The starting design was a 93-residue helical minibinder, modelled against a DUF3253 domain-containing protein from Alphaproteobacteria.

Target sequence, possibly a single domain of the protein: MAMPSPNPAQFLSSLLSAVHELTGRRPPPTWTHVDKVQTRLGTANRDAIDAAIRVAVAKGWLRADGDPPSSITLTVGGIKLISPGEAGAKPK

Starting binder sequence: MTLLEAVERFIALLERARRKSPEAVREFLRHNRALARAAYDEDELLTDSLLLSVIAIGMYFSAIEAATDRQYVEIRRASLKILRGMRDALRRQ

This is the structural model for those sequences.
Amino acid sequence: MAMPSPNPAQFLSSLLSAVHELTGRRPPPTWTHVDKVQTRLGTANRDAIDAAIRVAVAKGWLRADGDPPSSITLTVGGIKLISPGEAGAKPK
Amino acid sequence: MTLLEAVERFIALLERARRKSPEAVREFLRHNRALARAAYDEDELLTDSLLLSVIAIGMYFSAIEAATDRQYVEIRRASLKILRGMRDALRRQ
Repeated sequence: MAMPSPNPAQFLSSLLSAVHELTGRRPPPTWTHVDKVQTRLGTANRDAIDAAIRVAVAKGWLRADGDPPSSITLTVGGIKLISPGEAGAKPK
Repeated sequence: MTLLEAVERFIALLERARRKSPEAVREFLRHNRALARAAYDEDELLTDSLLLSVIAIGMYFSAIEAATDRQYVEIRRASLKILRGMRDALRRQ
């Protein structure tokens, strides 16, 4: 059987949305743990999560702590990507 | 290591590792991590297409460990297609 093709854009969107939801949709910086994000996504594929985090940090959509990442937060840019109407809120 | 070097080394691995073996799986995993790190280090080269390609390769990761021999061959073929596209795009820059 042929392997299903991955959908990296949807995976990235799901990752950023999971972070936003786990942080209560609060303005940055509100941090969550990558373990919680992985549980919310329902995947055993931690290396896909780690790769997506690294490129999202490179693009300025996330900030991460640890190597490999253990804590992450959305930036204003990340919120703008997934929920444009919320990006104008002032951080607390 | 540059992003182009990471891509080229990964291509070379997959070209020689035609069949699943414990070594081939371990090397796939190692090169995937190196690819993601190189993308982070040379982020100025990341177009949207390259960014999504890095994520797509990572998404094959857990599938490769549990893959049957047939699934390994399919993952390898799909990964090579992605990596060769990345190489060609990077060379155009």

The binder's third helix ran along a largely nonpolar surface that included target P6, P8, F11, L12, A52 and V55, and reached target N45 and D47. Beside it, the second helix met target A51, R54 and V57 and formed two salt bridges, binder R33 to target D47 and binder R37 to target D67. The loop between these helices lay against target V55, A58 and K59, while the fourth helix touched the target's N-terminus.

All structures described here were computed rather than measured, as was every gain, loss or tie. Each variant carried one substitution in the binder and was compared with the parent, the best design up to that point.

Per the model, D to P at position 43 probably raised affinity by a wide margin. This loop residue rested against target A58 before and after the change. Proline restricts the backbone and carries no charge, so it may have steadied the loop or better suited the alanine's methyl group. Elsewhere, binder Q71 lost its contact with target M3, and binder E74 lost its hydrogen bond to that residue's backbone, so the contacts alone did not explain the gain. This variant became the parent.

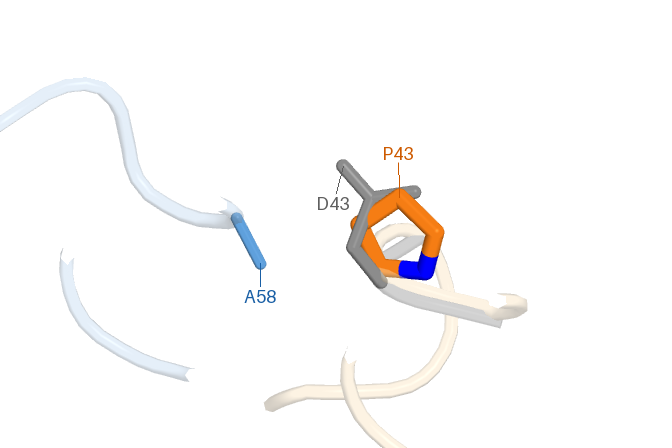
D to P at position 43 beside target A58, with the old side chain in gray, the new one in orange and target residues in blue. Only one of the repeated predictions is pictured each time, with dashes for its possible hydrogen bonds; some don't hold up in repeat predictions, and the text doesn't count them.

Following N to D at position 32, the binder was predicted to bind far less tightly. In the parent, this second-helix asparagine only grazed target D47, yet the variant could not be placed on the target with confidence. Aspartate is nearly the same shape as asparagine, which suggested repulsion from target D47 as the cause. The parent was kept.

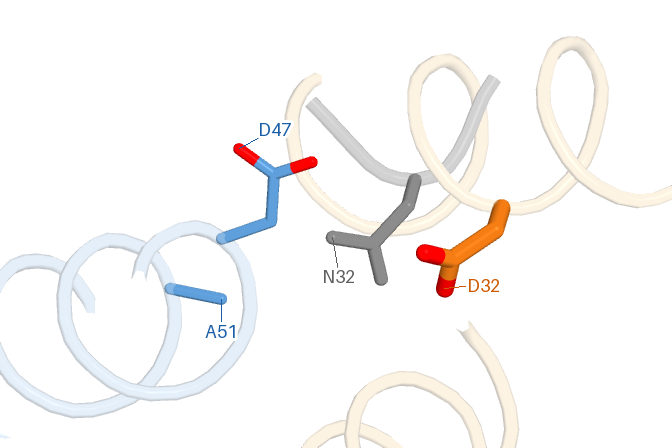
N to D at position 32, with target D47 and A51.

With L to A at position 52, the design likely ranked far below the parent as a binder. The leucine had extended from the third helix onto target P8 and A9, and without it the model found no reliable arrangement of the two proteins. Alanine was presumably too short to cover that nonpolar patch, and the leucine stayed.

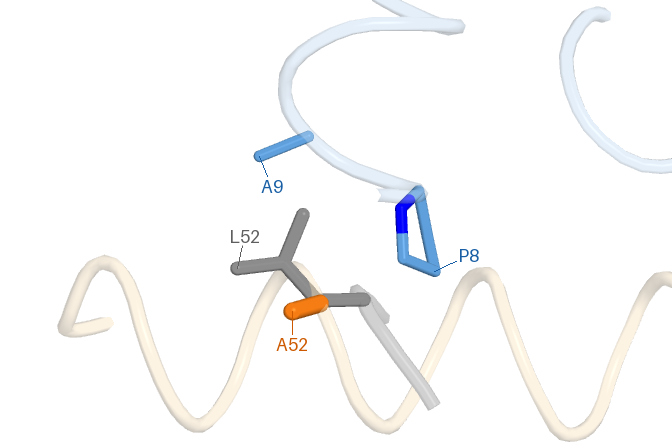
L to A at position 52, with target P8 and A9.

Relative to the parent, S to H at position 62 made the predicted interaction much weaker. The serine, on the third helix, had sat against target N45. The variant gave no trustworthy complex to inspect, but an imidazole ring needs much more room than a hydroxyl group and may have crowded this target loop. The substitution was dropped.

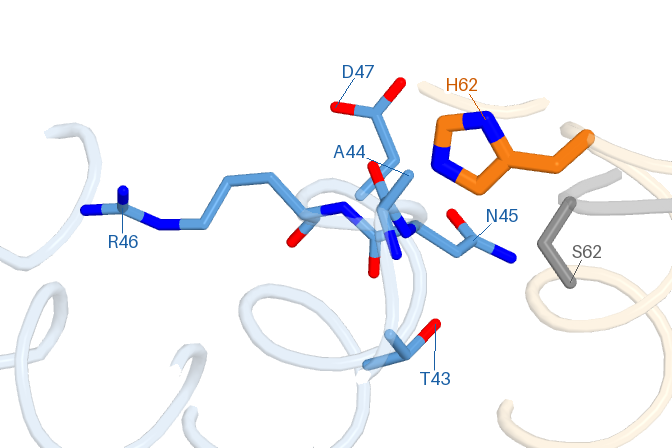
S to H at position 62, with target T43, A44, N45, R46 and D47.

I to M at position 55 was tried, and modelled binding fell sharply. The isoleucine had occupied a central place on the third helix, touching target P8, L12, A52 and V55 and so bridging two target helices. With methionine, the binder's placement became uncertain. Both side chains are hydrophobic, which suggested that the site depended on isoleucine's compact, branched shape. The parent was unchanged.

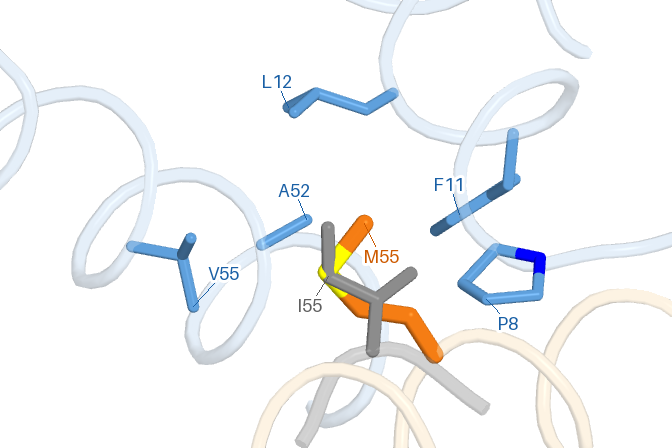
I to M at position 55, with target P8, F11, L12, A52 and V55.

According to the model, M to I at position 59 probably lowered affinity greatly. One turn further along the same helix, the methionine had lain across target P6, N7, P8 and F11, whereas the isoleucine variant had no convincing bound position. A long, flexible side chain may have followed this surface in a way that a shorter one, branched near the backbone, could not. Methionine was retained.

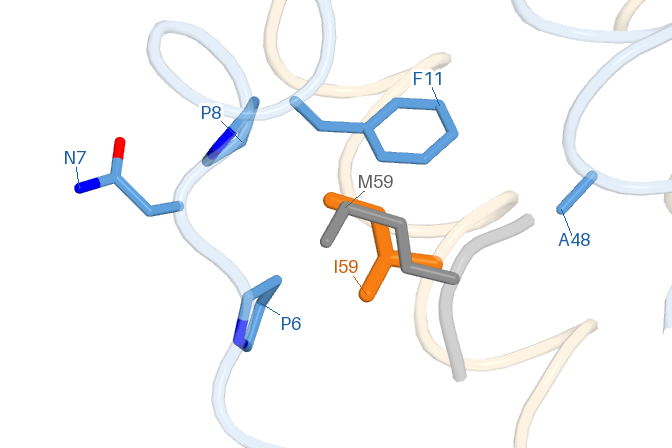
M to I at position 59, with target P6, N7, P8, F11 and A48.

After R to K at position 37, the binder was expected to bind about as tightly as the parent. The arginine, on the second helix, had formed a salt bridge with target D67 while lying close to the positive charge of target R54. Lysine gave up the bridge and only brushed target R54. Losing an attraction and easing a repulsion may have roughly cancelled out. The arginine stayed.

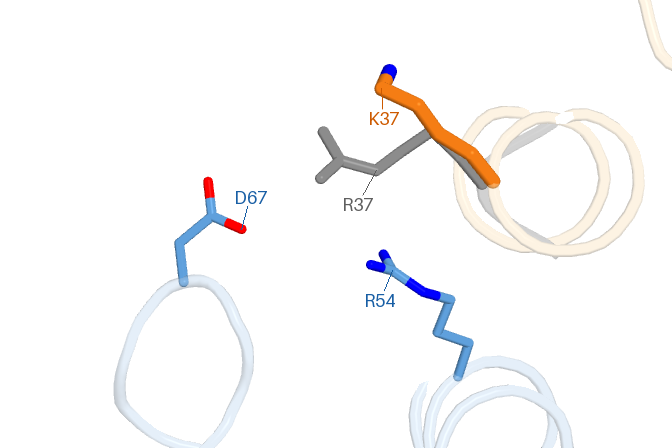
R to K at position 37, with target R54 and D67.

With L to F at position 51, the variant likely ranked below the parent in predicted binding. The third-helix leucine had touched target V55, K59 and W61. Phenylalanine kept those contacts and also reached target L12, but binder L46 came away from target V55 and binder E74 from target M3. Fitting the larger ring may have shifted the binder enough to cost more than the added contact was worth. It was not carried forward.

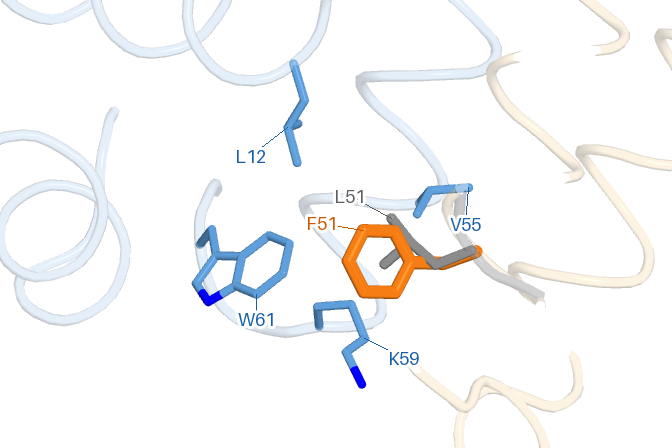
L to F at position 51, with target L12, V55, K59 and W61.

Compared with the parent, V to T at position 54 left the computed interaction far weaker. The valine, also on the third helix, had pressed against target V55, and the threonine variant did not settle into a dependable complex. Threonine keeps valine's branching but swaps a methyl group for a hydroxyl, which was plausibly costly to bury against a nonpolar partner. Valine was kept.

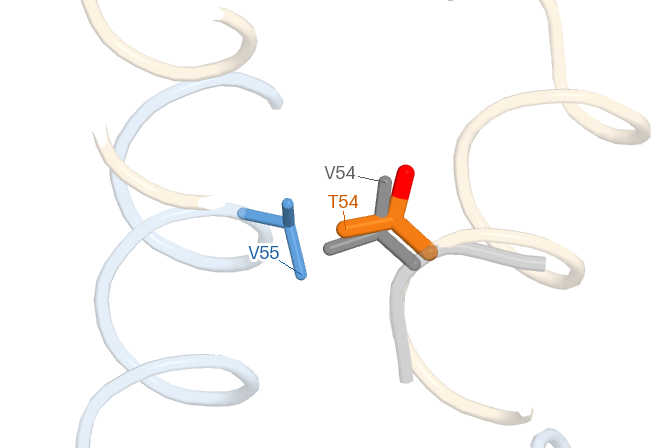
V to T at position 54, with target V55.

F to A at position 61 was tried, and binding rose, per the model. Despite its size, this third-helix phenylalanine had made only glancing contact with target N45 and D47, whereas alanine sat snugly against target D47. Binder Q71 regained its contact with target M3, although the salt bridge from binder R33 to target D47 was lost. Removing a bulky ring from beside polar residues may have let the helix seat more closely. This variant, which also carried P43, became the parent.

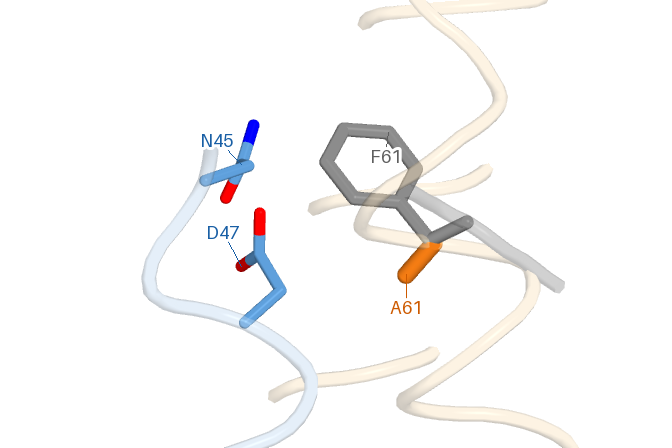
F to A at position 61, with target N45 and D47.

The model indicated that I to A at position 55 probably caused a large loss of affinity. The parent's isoleucine had still spanned target P8, L12, A52 and V55, and the alanine variant could not be positioned reliably. A lone methyl group would likely have left a gap there. Together with the methionine result, this suggested that the site required both the volume and the shape of isoleucine, which was kept.

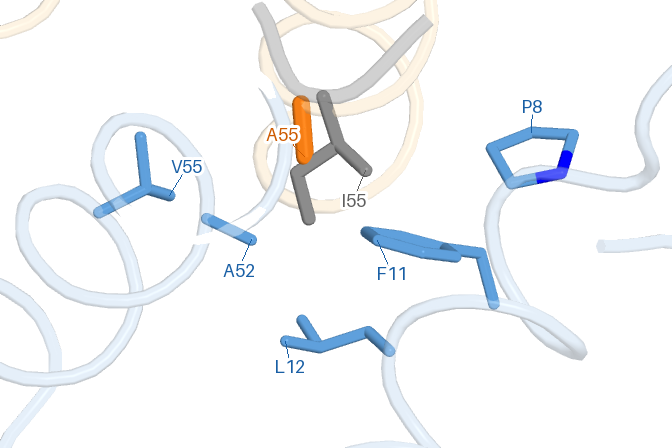
I to A at position 55, with target P8, F11, L12, A52 and V55.

Following Q to E at position 71, the binder was predicted to hold the target about as tightly as the parent did. Both side chains reached from the fourth helix to target M3. They are similar in size, and the new charge could probably stay exposed to water at this edge of the interface. With no clear gain, the parent kept its glutamine.

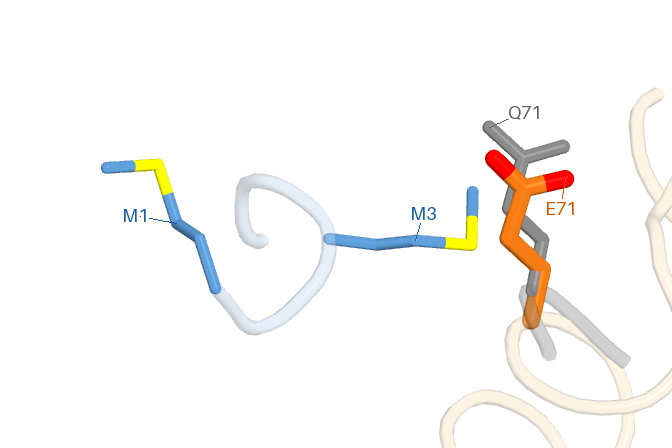
Q to E at position 71, with target M1 and M3.

With L to D at position 51, the design likely ranked alongside the parent in modelled binding. Leucine had leaned on target V55, K59 and W61. Aspartate still touched target V55, lost target W61 and formed a salt bridge with target K59, so the charge pair may have made up for the lost nonpolar contact. Given the phenylalanine result, this position appeared to accept a complementary charge more readily than extra bulk. Leucine remained in the parent.

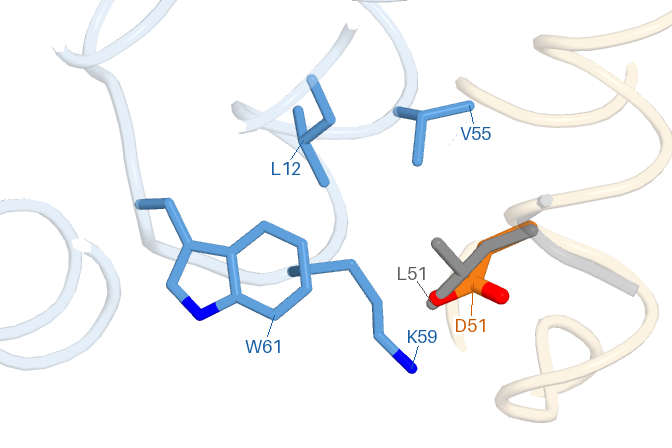
L to D at position 51, with target L12, V55, K59 and W61.

Relative to the parent, A to R at position 61 greatly weakened the predicted interaction. The alanine had fitted against target D47. Although arginine could in principle pair with that aspartate, no credible complex emerged. Since phenylalanine had also fared worse than alanine, limited space was a plausible explanation for both results. Alanine stayed.

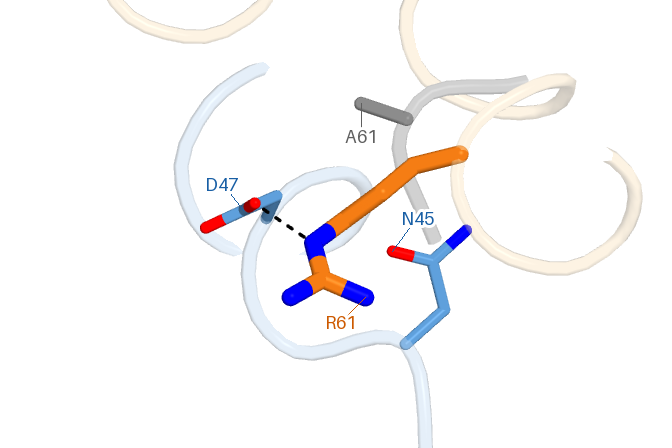
A to R at position 61, with target N45 and D47.

When A to D at position 36 was tried, computed binding dropped steeply. This second-helix alanine had met target A51, and with aspartate the model could no longer say confidently where the binder sat. The substitution would have pushed a carboxylate into a small nonpolar contact, with the acidic target residues D47 and D50 nearby. Crowding, burial of charge and repulsion could all have contributed. The variant was set aside.

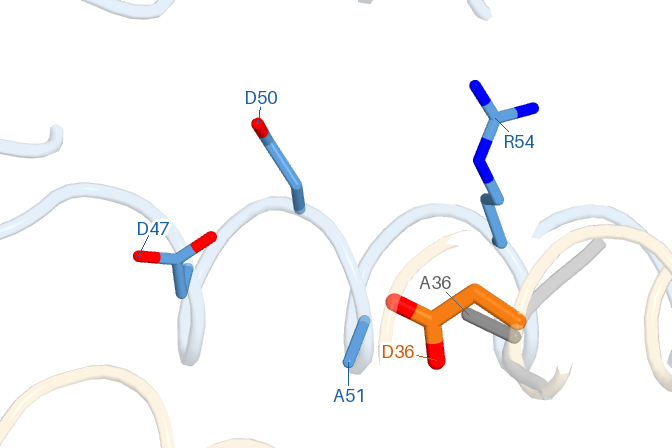
A to D at position 36, overlaid on the parent's bound position, with target D47, D50, A51 and R54.

Per the model, A to M at position 56 probably reduced affinity severely. The third-helix alanine had lain directly against target P8, and the methionine variant had no well-defined binding mode. Binder L52, I55 and M59 also touched that proline, so there was likely little room for a longer side chain. The parent was retained.

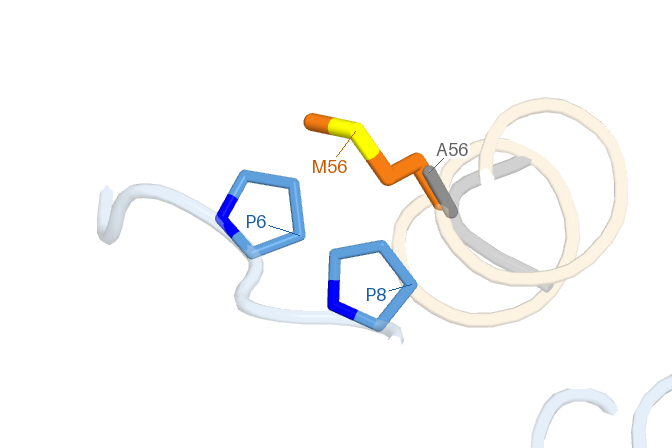
A to M at position 56, overlaid on the parent's bound position, with target P6 and P8.

Following Y to Q at position 40, the binder was expected to bind more tightly. The second-helix tyrosine had rested on target R54 and V57. Glutamine no longer touched target V57, but it stayed against target R54 and added a hydrogen bond to it. An amide oxygen is a good acceptor for arginine, and that pairing may have outweighed the lost nonpolar contact. The substitution was kept.

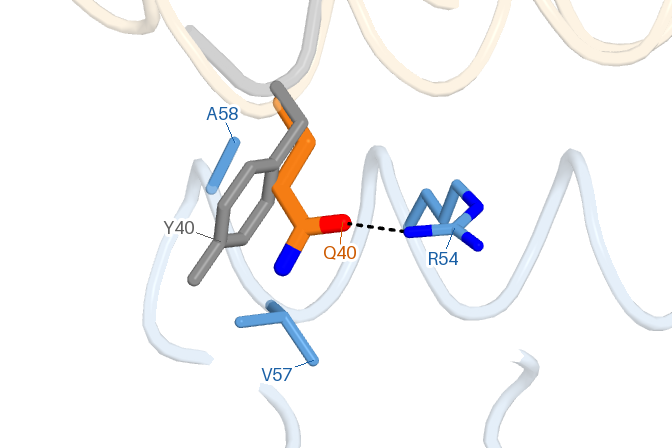
Y to Q at position 40, with target R54, V57 and A58.

The best design overall combined D to P at position 43, F to A at position 61 and Y to Q at position 40. It ranked far above the starting design in predicted binding, and its interface was modelled with confidence.

Final binder sequence: MTLLEAVERFIALLERARRKSPEAVREFLRHNRALARAAQDEPELLTDSLLLSVIAIGMYASAIEAATDRQYVEIRRASLKILRGMRDALRRQ

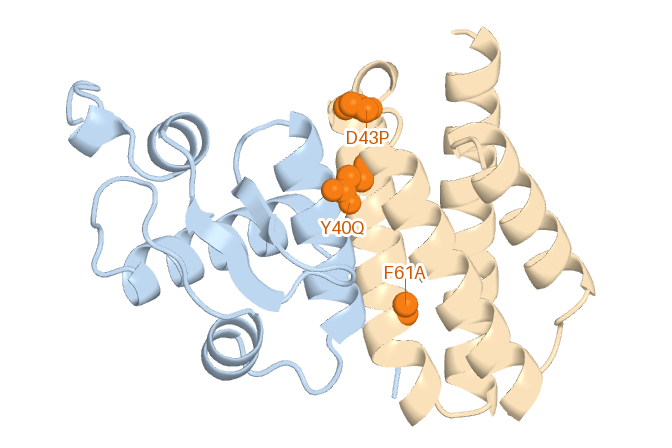
The whole final complex, with the target in pale blue, the binder in pale orange and the side chains that differ from the starting design as orange spheres.

Against this target, the predictions favored a closely fitted nonpolar face on the binder's third helix: leucine at 52 over target P8 and A9, valine at 54 on target V55, isoleucine at 55 between the two target helices, and methionine at 59 across target P6, N7, P8 and F11. Around that core they favored small side chains, with alanine at binder positions 36, 56 and 61 and serine at 62. Proline was preferred at binder loop position 43, as was glutamine at 40, where it hydrogen-bonded to target R54. There was some freedom at binder positions 37, 51 and 71, which accepted lysine, aspartate and glutamate respectively with little predicted change.

The predictions argued against shortening or reshaping the binder's core side chains or making them polar, even through substitutions usually considered conservative. They also disfavored extra bulk at binder positions 51, 56, 61 and 62, and aspartate at 32 or 36, near the acidic stretch around target D47.